# Mutating a minibinder against a bacterial cupin

The surface covered by this minibinder consisted mainly of a long loop near the N-terminus of a bacterial Cupin 2 conserved barrel domain-containing protein. It offered exposed backbone and a mixture of nonpolar and charged side chains.

Target: MPKKSYKENLVDKPAYEVGSQQVIKGRQNPTMTFMSNDLVPGSNAYIEIGWIYEMPSPNPHIGIHTHDYPEIVLHIGTDPKNPEYLGGKIEFTVGDEKLVIEKTSALFIPKGVKHGPLTWKSVVKPHIQMVVMPGAGTIKESNPAGYLPSAKNKRKTKRSS

Starting binder: GVTYEEQLARFERAVARVRERLRARPGGEAALERLERQAARSRVRLRRNRERDPDFAKGPGISEEDLVRQLEFVADQ

Computed backbone of the complex, before any changes:
């Protein structure tokens, strides 16, 4: 048996999400997946990252949806001297409550809770969106983003189990 | 909207176009390897998206031209 090594647990080349997302102007296309059970067996989380450079278009591009695993959404500013500064303003509905995100932050969404739309109100500086789906990595091929394919998707998203 | 079959067909045409371009490039072997790895991942994701969210394919999808641009970008990383 080969000696155990942790080199393969370091993901320094992302999986790019080509073919599964429409193009979003003002955002990194494609986005990058840095963790999943496919990338690192046993990691048991899905982590996807995308840069926001300017006001996205379409905006919102993530509508109302639900899924049967929890989600953590981080928005991360890029000013190292002001780590809490985001450089943008975002509205994100969780349940029936519209939250306002103006700082480097993390938001926990319990499984089964509807969320969206996610709408940028301003982009003053580039920032990073990171999504983490704990436990979804066991499913390997979860689709953690509720990208808007059509207006009719809203009704079907609400009935996910 | 675009069916899964049509989106897959656009994807495979885009892969074939980028593969042809990379095969013609001197020193393109590393980029070809990255292209094929990306294509394998994308096919798995597309199949799973059909299975998990049939409505995912109801929108306009991703154009073949956009797929070519993204595949070329990734192959060059």

All structures and binding outcomes here were computed, and none was measured experimentally.

The 77-residue binder initially gripped target Tyr16, Glu17 and Val18 with helices 2 and 3. Each mutant was made from, and compared with, the current lead, the best design at that point. Residues belong to the binder unless assigned to the target.

## Arg41→Tyr/Phe56→Val

Arg41 in helix 2 rested against target Ala15, while loop residue Phe56 had no lasting contact. In this mutant, predicted binding was stronger than in the starting design, and it became the current lead. Tyr41 kept the contact and added packing and a hydrogen bond with target Glu17, a plausible source of the gain, although neither mutation was tested alone.

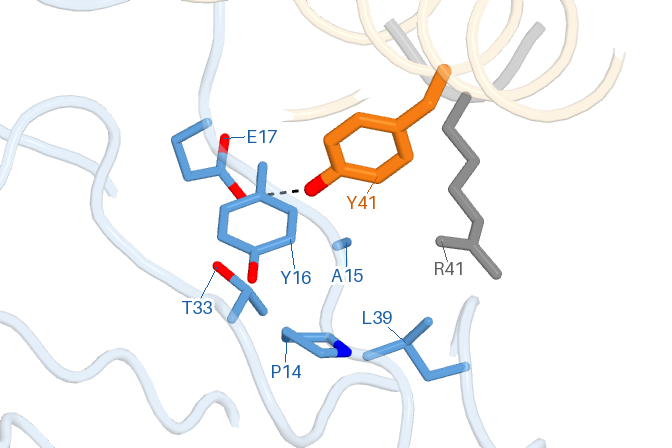
Arg41→Tyr near target Ala15 and Glu17, with the old side chain gray, the new one orange and target residues blue. In every panel, a dashed line is a polar contact in that particular model; the text follows the consensus of the predictions, so the two can differ.

## Gln7→Met/Val44→Ala

Gln7 in helix 1 grazed target Gly19, and Val44 in helix 2 had no regular partner. Modelled binding was essentially unaltered, so the current lead stayed. Both replacements remained peripheral, and losing the hydrogen bond from Arg45 to target Tyr46 apparently cost little.

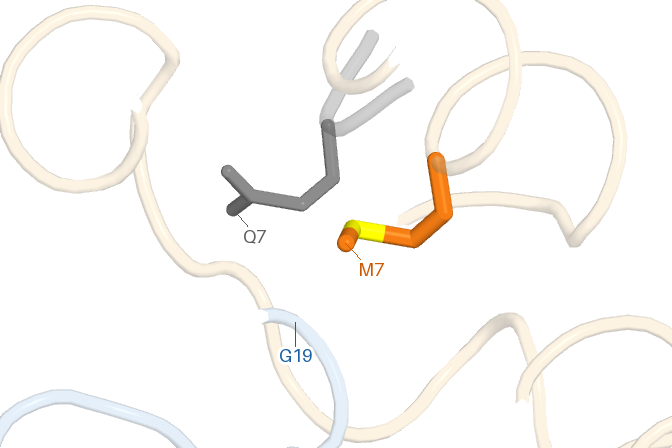
Gln7→Met beside target Gly19.

## Leu46→Tyr/Leu71→Thr

Leu46 in helix 2 brushed target Gly19 and Ser20, while Leu71 in helix 3 packed against target Val18. Predicted binding was greatly diminished, and the pair was discarded. Tyr46 hydrogen-bonded to the backbone of target Gly19, but the smaller, polar Thr71 scarcely reached target Val18. Lost hydrophobic packing may have outweighed the new bond.

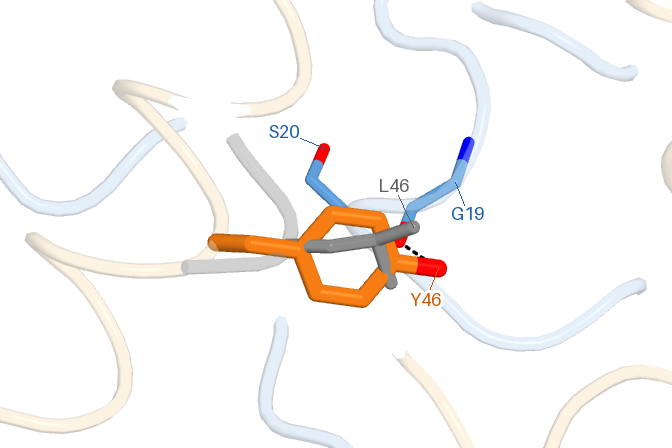
Leu46→Tyr beside target Gly19 and Ser20.

## Arg52→Glu/Phe73→Trp

Arg52 in helix 2 skimmed target Ile139, and Phe73 in helix 3 lay against target Tyr16 and Pro30. With these mutations the modelled association improved, and both were carried forward. The binder shifted, with Glu52 meeting target Lys140 and hydrogen-bonding to target Asn143, while Trp73 kept the same partners. Either better charge complementarity or the broader ring could have helped.

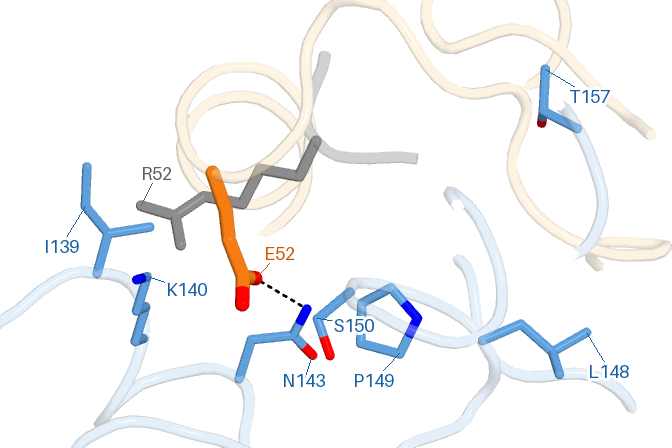
Arg52→Glu near target Ile139, Lys140 and Asn143.

## Tyr41→Glu/Ile62→Gln

Tyr41 engaged target Ala15 and Glu17, and loop residue Ile62 touched target Val23. The mutations sharply weakened predicted binding and were dropped. In a shifted pose, Gln62 hydrogen-bonded to the backbone of target Gln21, but Glu41 lost contact, perhaps repelled by target Glu17.

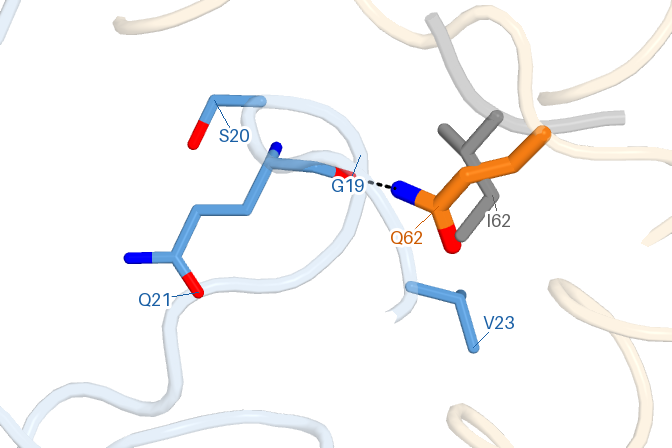
Ile62→Gln near target Gln21 and Val23.

## Val56→Asn/Gly59→Tyr

Neither loop residue consistently touched the target. The mutant was predicted to bind about as strongly as the current lead, which was retained. Although the binder moved, Asn56 only grazed target Ser142 and Tyr59 found no partner, suggesting that both contributed little.

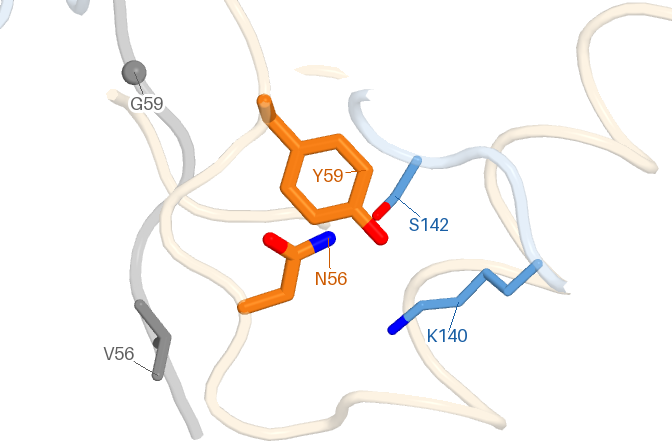
Val56→Asn/Gly59→Tyr near target Lys140 and Ser142, with the old binder overlaid on the new pose.

## Val44→Tyr/Arg45→Lys

In helix 2, Val44 lacked a partner, whereas Arg45 formed a salt bridge with target Glu17 and both packed against and hydrogen-bonded to target Tyr46. The prediction was improved binding, and this mutant became the current lead. Lys45 preserved the polar interactions, while Tyr44 reached target Asp38 with packing and a hydrogen bond. The longer aromatic side chain probably extended the interface, though its effect was not isolated.

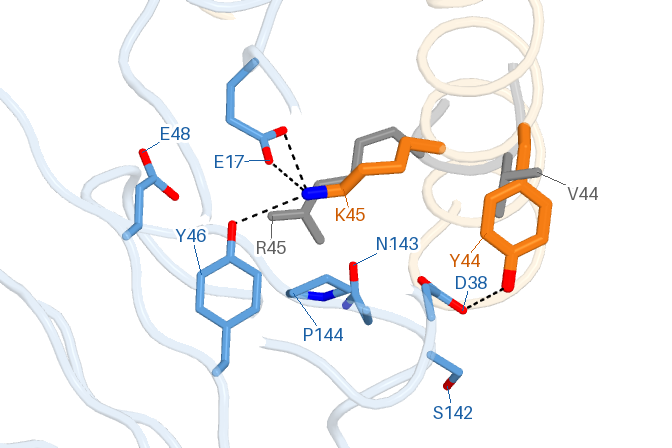
Val44→Tyr/Arg45→Lys near target Glu17, Asp38 and Tyr46.

## Ser42→Ala/Asp76→Glu

Ser42 in helix 2 hydrogen-bonded to the backbone of target Val18, and Asp76 in helix 3 made no sustained contact. Computed binding was greatly diminished, and neither mutation was kept. Glu76 remained unengaged, while Ala42, lacking a hydroxyl, lost the bond. The binder shifted and Gln7 lost its hold on target Gly19 and Ser20, suggesting that serine had helped align the interface.

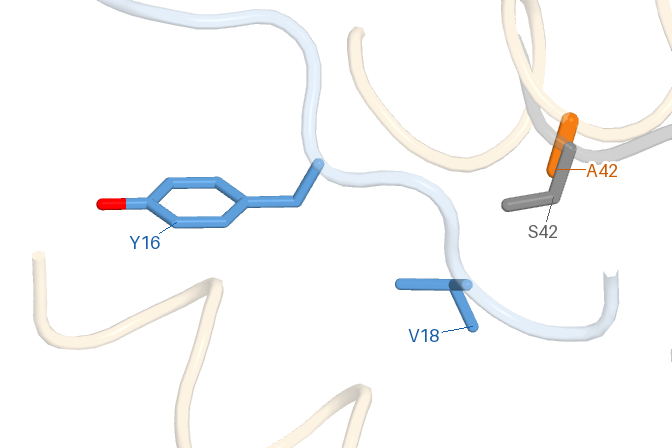
Ser42→Ala beside target Tyr16 and Val18.

## Gln38→Tyr/Val56→Ala

Gln38 in helix 2 packed against target Tyr16 and hydrogen-bonded to its backbone, while Val56 brushed target Ala151 and Lys154. The modelled association deteriorated severely, so the current lead stood. Ala56 lost contact, and Tyr38 bonded instead to the backbone of target Pro14. Its bulk may have displaced the binder, which also lost packing between Tyr44 and target Asp38.

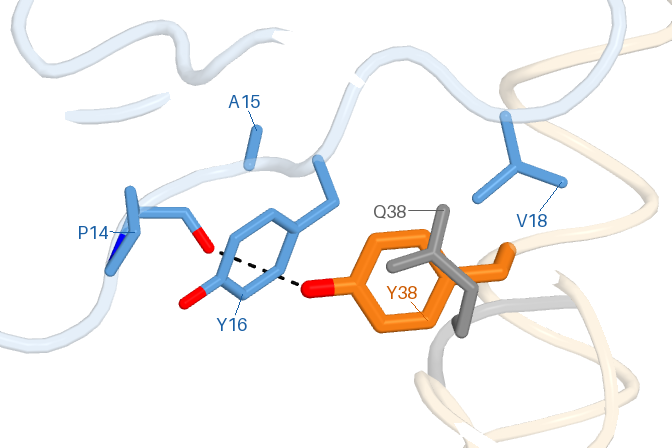
Gln38→Tyr near target Pro14, Ala15 and Tyr16.

## Tyr41→Ile/Lys45→Arg

Tyr41 and Lys45 both engaged target Glu17, besides target Ala15 and Tyr46, respectively. The mutations greatly weakened predicted binding and were rejected. Ile41 touched only target Ala15, and Arg45 kept only the salt bridge. Because arginine had served in earlier leads, losing the tyrosine ring and hydroxyl seemed the likelier cause.

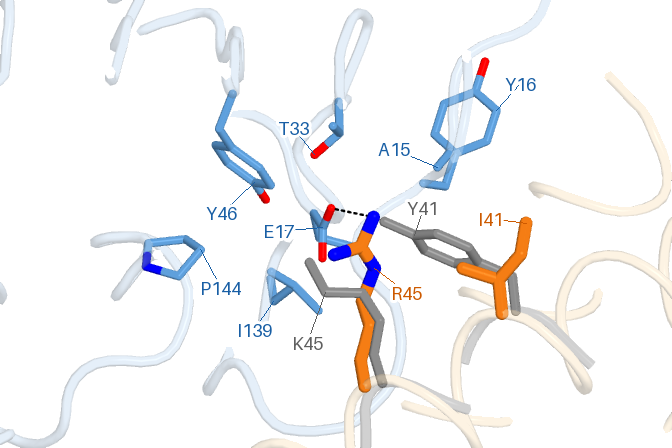
Tyr41→Ile/Lys45→Arg near target Ala15, Glu17 and Tyr46.

## Val68→Ala/Arg69→Ala

These helix 3 residues had no persistent target contacts. Predicted binding was about as strong as in the current lead, which stayed. Neither alanine engaged the target. The hydrogen bond from Gln7 to the backbone of target Gly19 disappeared, suggesting that it was dispensable.

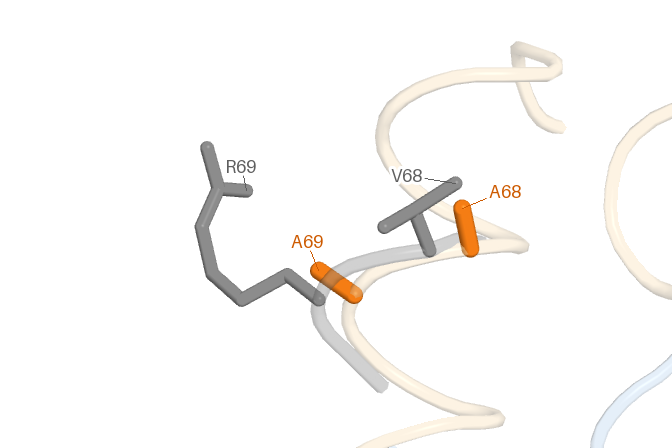
Val68→Ala/Arg69→Ala, with no target residue near enough to draw.

## Arg34→Ala/Arg48→Val

In helix 2, Arg34 grazed target Lys13 and Arg48 formed a salt bridge with target Asp38. The prediction was impaired binding, and the pair was set aside. Ala34 lost contact, Val48 met target Ile139, and the binder shifted. Target Asp38 lost both the salt bridge and its packing with Tyr44, which together might explain the decline.

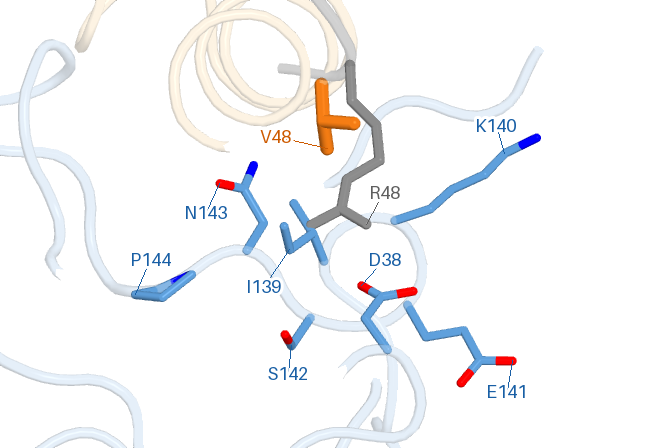
Arg48→Val near target Asp38 and Ile139.

## Asp53→His/Leu71→Phe

Loop residue Asp53 lightly touched target Asn143, while Leu71 sat against target Val18. Computed binding was diminished, leaving the current lead in place. His53 hydrogen-bonded to the backbone of target Lys140, and Phe71 kept its partner, but contacts with target Gly19 and Val23 were lost as the binder moved. Either larger side chain could have disturbed the fit.

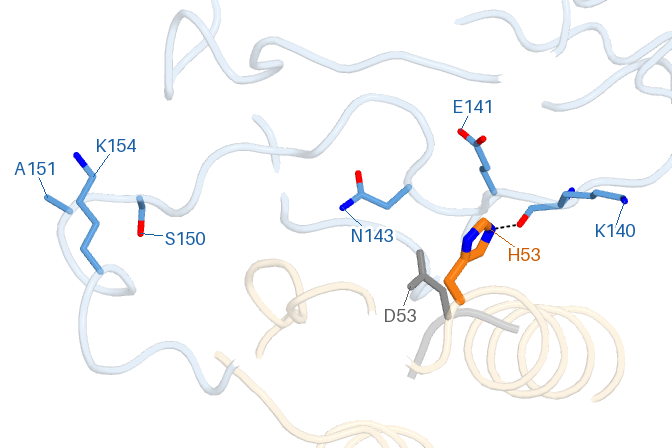
Asp53→His near target Lys140, Glu141 and Asn143.

## Leu67→Ser/Gln70→Arg

In helix 3, Leu67 covered target Gly19, and Gln70 lay against target Val18 and Pro30. The predicted association deteriorated sharply, and both mutations were dropped. Arg70 added hydrogen bonds to target Asn29 and the backbone of target Gln21, but Ser67 only grazed target Val18. Lost leucine packing and a shift that broke the Ser42 hydrogen bond probably outweighed these gains.

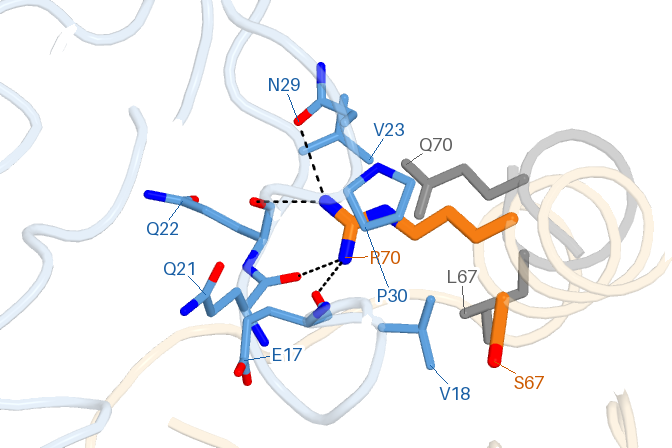
Leu67→Ser/Gln70→Arg near target Val18, Gln21, Asn29 and Pro30.

## Gln7→Asn/Tyr41→Glu

Gln7 bonded to the backbone of target Gly19 and touched target Ser20, while Tyr41 held target Ala15 and Glu17. The mutations severely weakened modelled binding and were discarded. Neither replacement maintained contact, and the displaced binder lost the Ser42 hydrogen bond. An acidic residue near target Glu17 again appeared unfavorable, though Asn7 may have contributed.

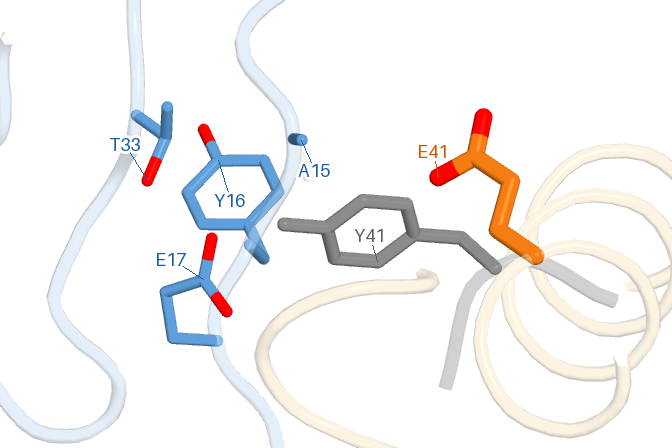
Tyr41→Glu near target Ala15 and Glu17.

## Arg34→Tyr/Gln70→Thr

Arg34 skimmed target Lys13, and Gln70 contacted target Val18 and Pro30. Predicted binding was far weaker than in the current lead, which was kept. Tyr34 packed against target Lys13 and Thr70 retained its partners, so local contacts did not explain the loss. Elsewhere, Gln7 and Pro60 lost contacts as the binder moved.

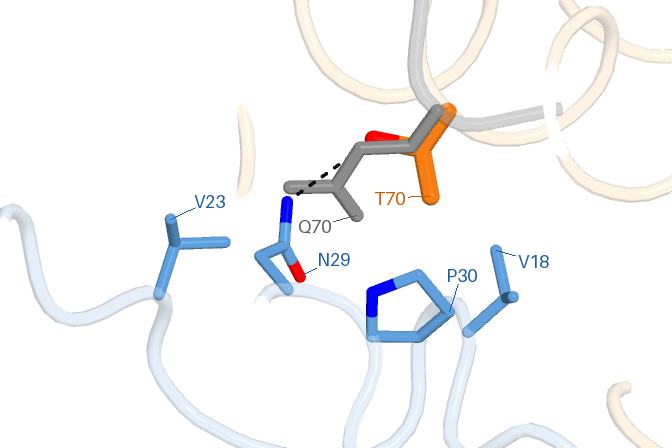
Gln70→Thr near target Val18 and Pro30.

## Arg48→Met/Ala57→Leu

Arg48 paired with target Asp38, and loop residue Ala57 brushed target Lys154. Modelled binding was essentially unaltered, and the mutations were not adopted. Met48 packed against target Lys140 and Leu57 against target Ser20. The salt bridge was apparently either dispensable or offset by this packing.

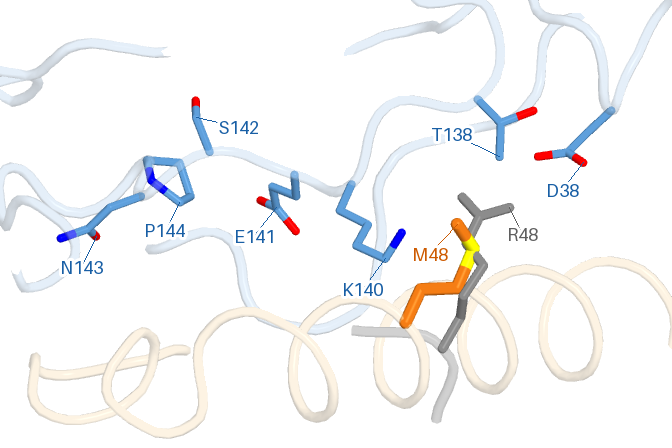
Arg48→Met near target Asp38 and Lys140.

## Gln7→Asn/Asp66→Tyr

Gln7 engaged target Gly19 and Ser20, while Asp66 in helix 3 touched target Val23. Predicted binding was greatly diminished, and the pair was rejected. Asn7 kept the backbone hydrogen bond and Tyr66 kept its partner. However, the binder shifted, and lost packing around target Gly19 and Ser20, from positions 7, 62 and 67, may have been responsible.

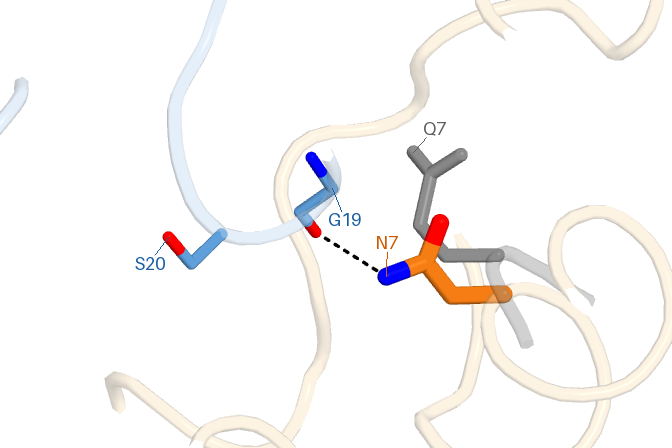
Gln7→Asn beside target Gly19 and Ser20.

## Arg41→Tyr/Val44→Tyr/Arg45→Lys/Arg52→Glu/Phe56→Val/Phe73→Trp

The best design carried these six mutations. It was predicted to bind far better than the starting binder, with a confidently modelled interface.

Final binder: GVTYEEQLARFERAVARVRERLRARPGGEAALERLERQAAYSRYKLRRNREEDPDVAKGPGISEEDLVRQLEWVADQ

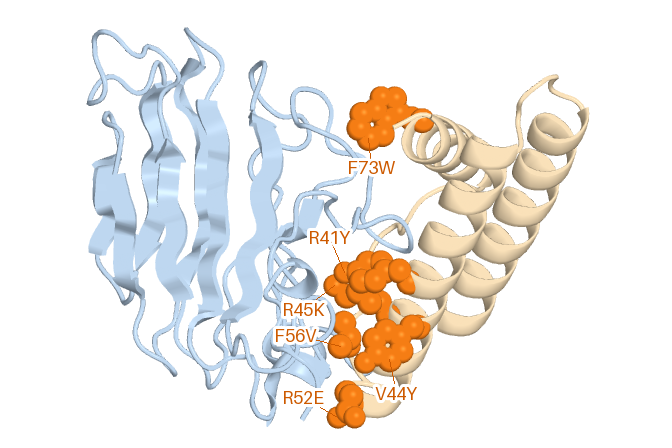
The final complex, with the target pale blue, the binder pale orange and side chains differing from the start as orange spheres.

The predictions favored a binder that held the target loop from Ala15 to Val23 in a particular alignment. On helix 2, this meant Gln38 and the small hydroxyl of Ser42 bonding to exposed backbone, Tyr41 and cationic Lys45 meeting target Glu17, and Tyr44 reaching target Asp38. On helix 3, it meant aliphatic Leu67 and Leu71 against target Gly19 and Val18, Gln70 alongside, and aromatic Trp73 against target Tyr16 and Pro30. Glu52 appeared to suit the patch around target Asn143. Because mutations came in pairs, these individual preferences remained inferences.

The predictions disfavored mutants that put an acidic or aliphatic residue at position 41, removed the hydroxyl at 42, enlarged Gln38, or exchanged the helix 3 leucines for small polar residues. Extra hydrogen bonds seldom compensated for disturbing the fit along the target loop.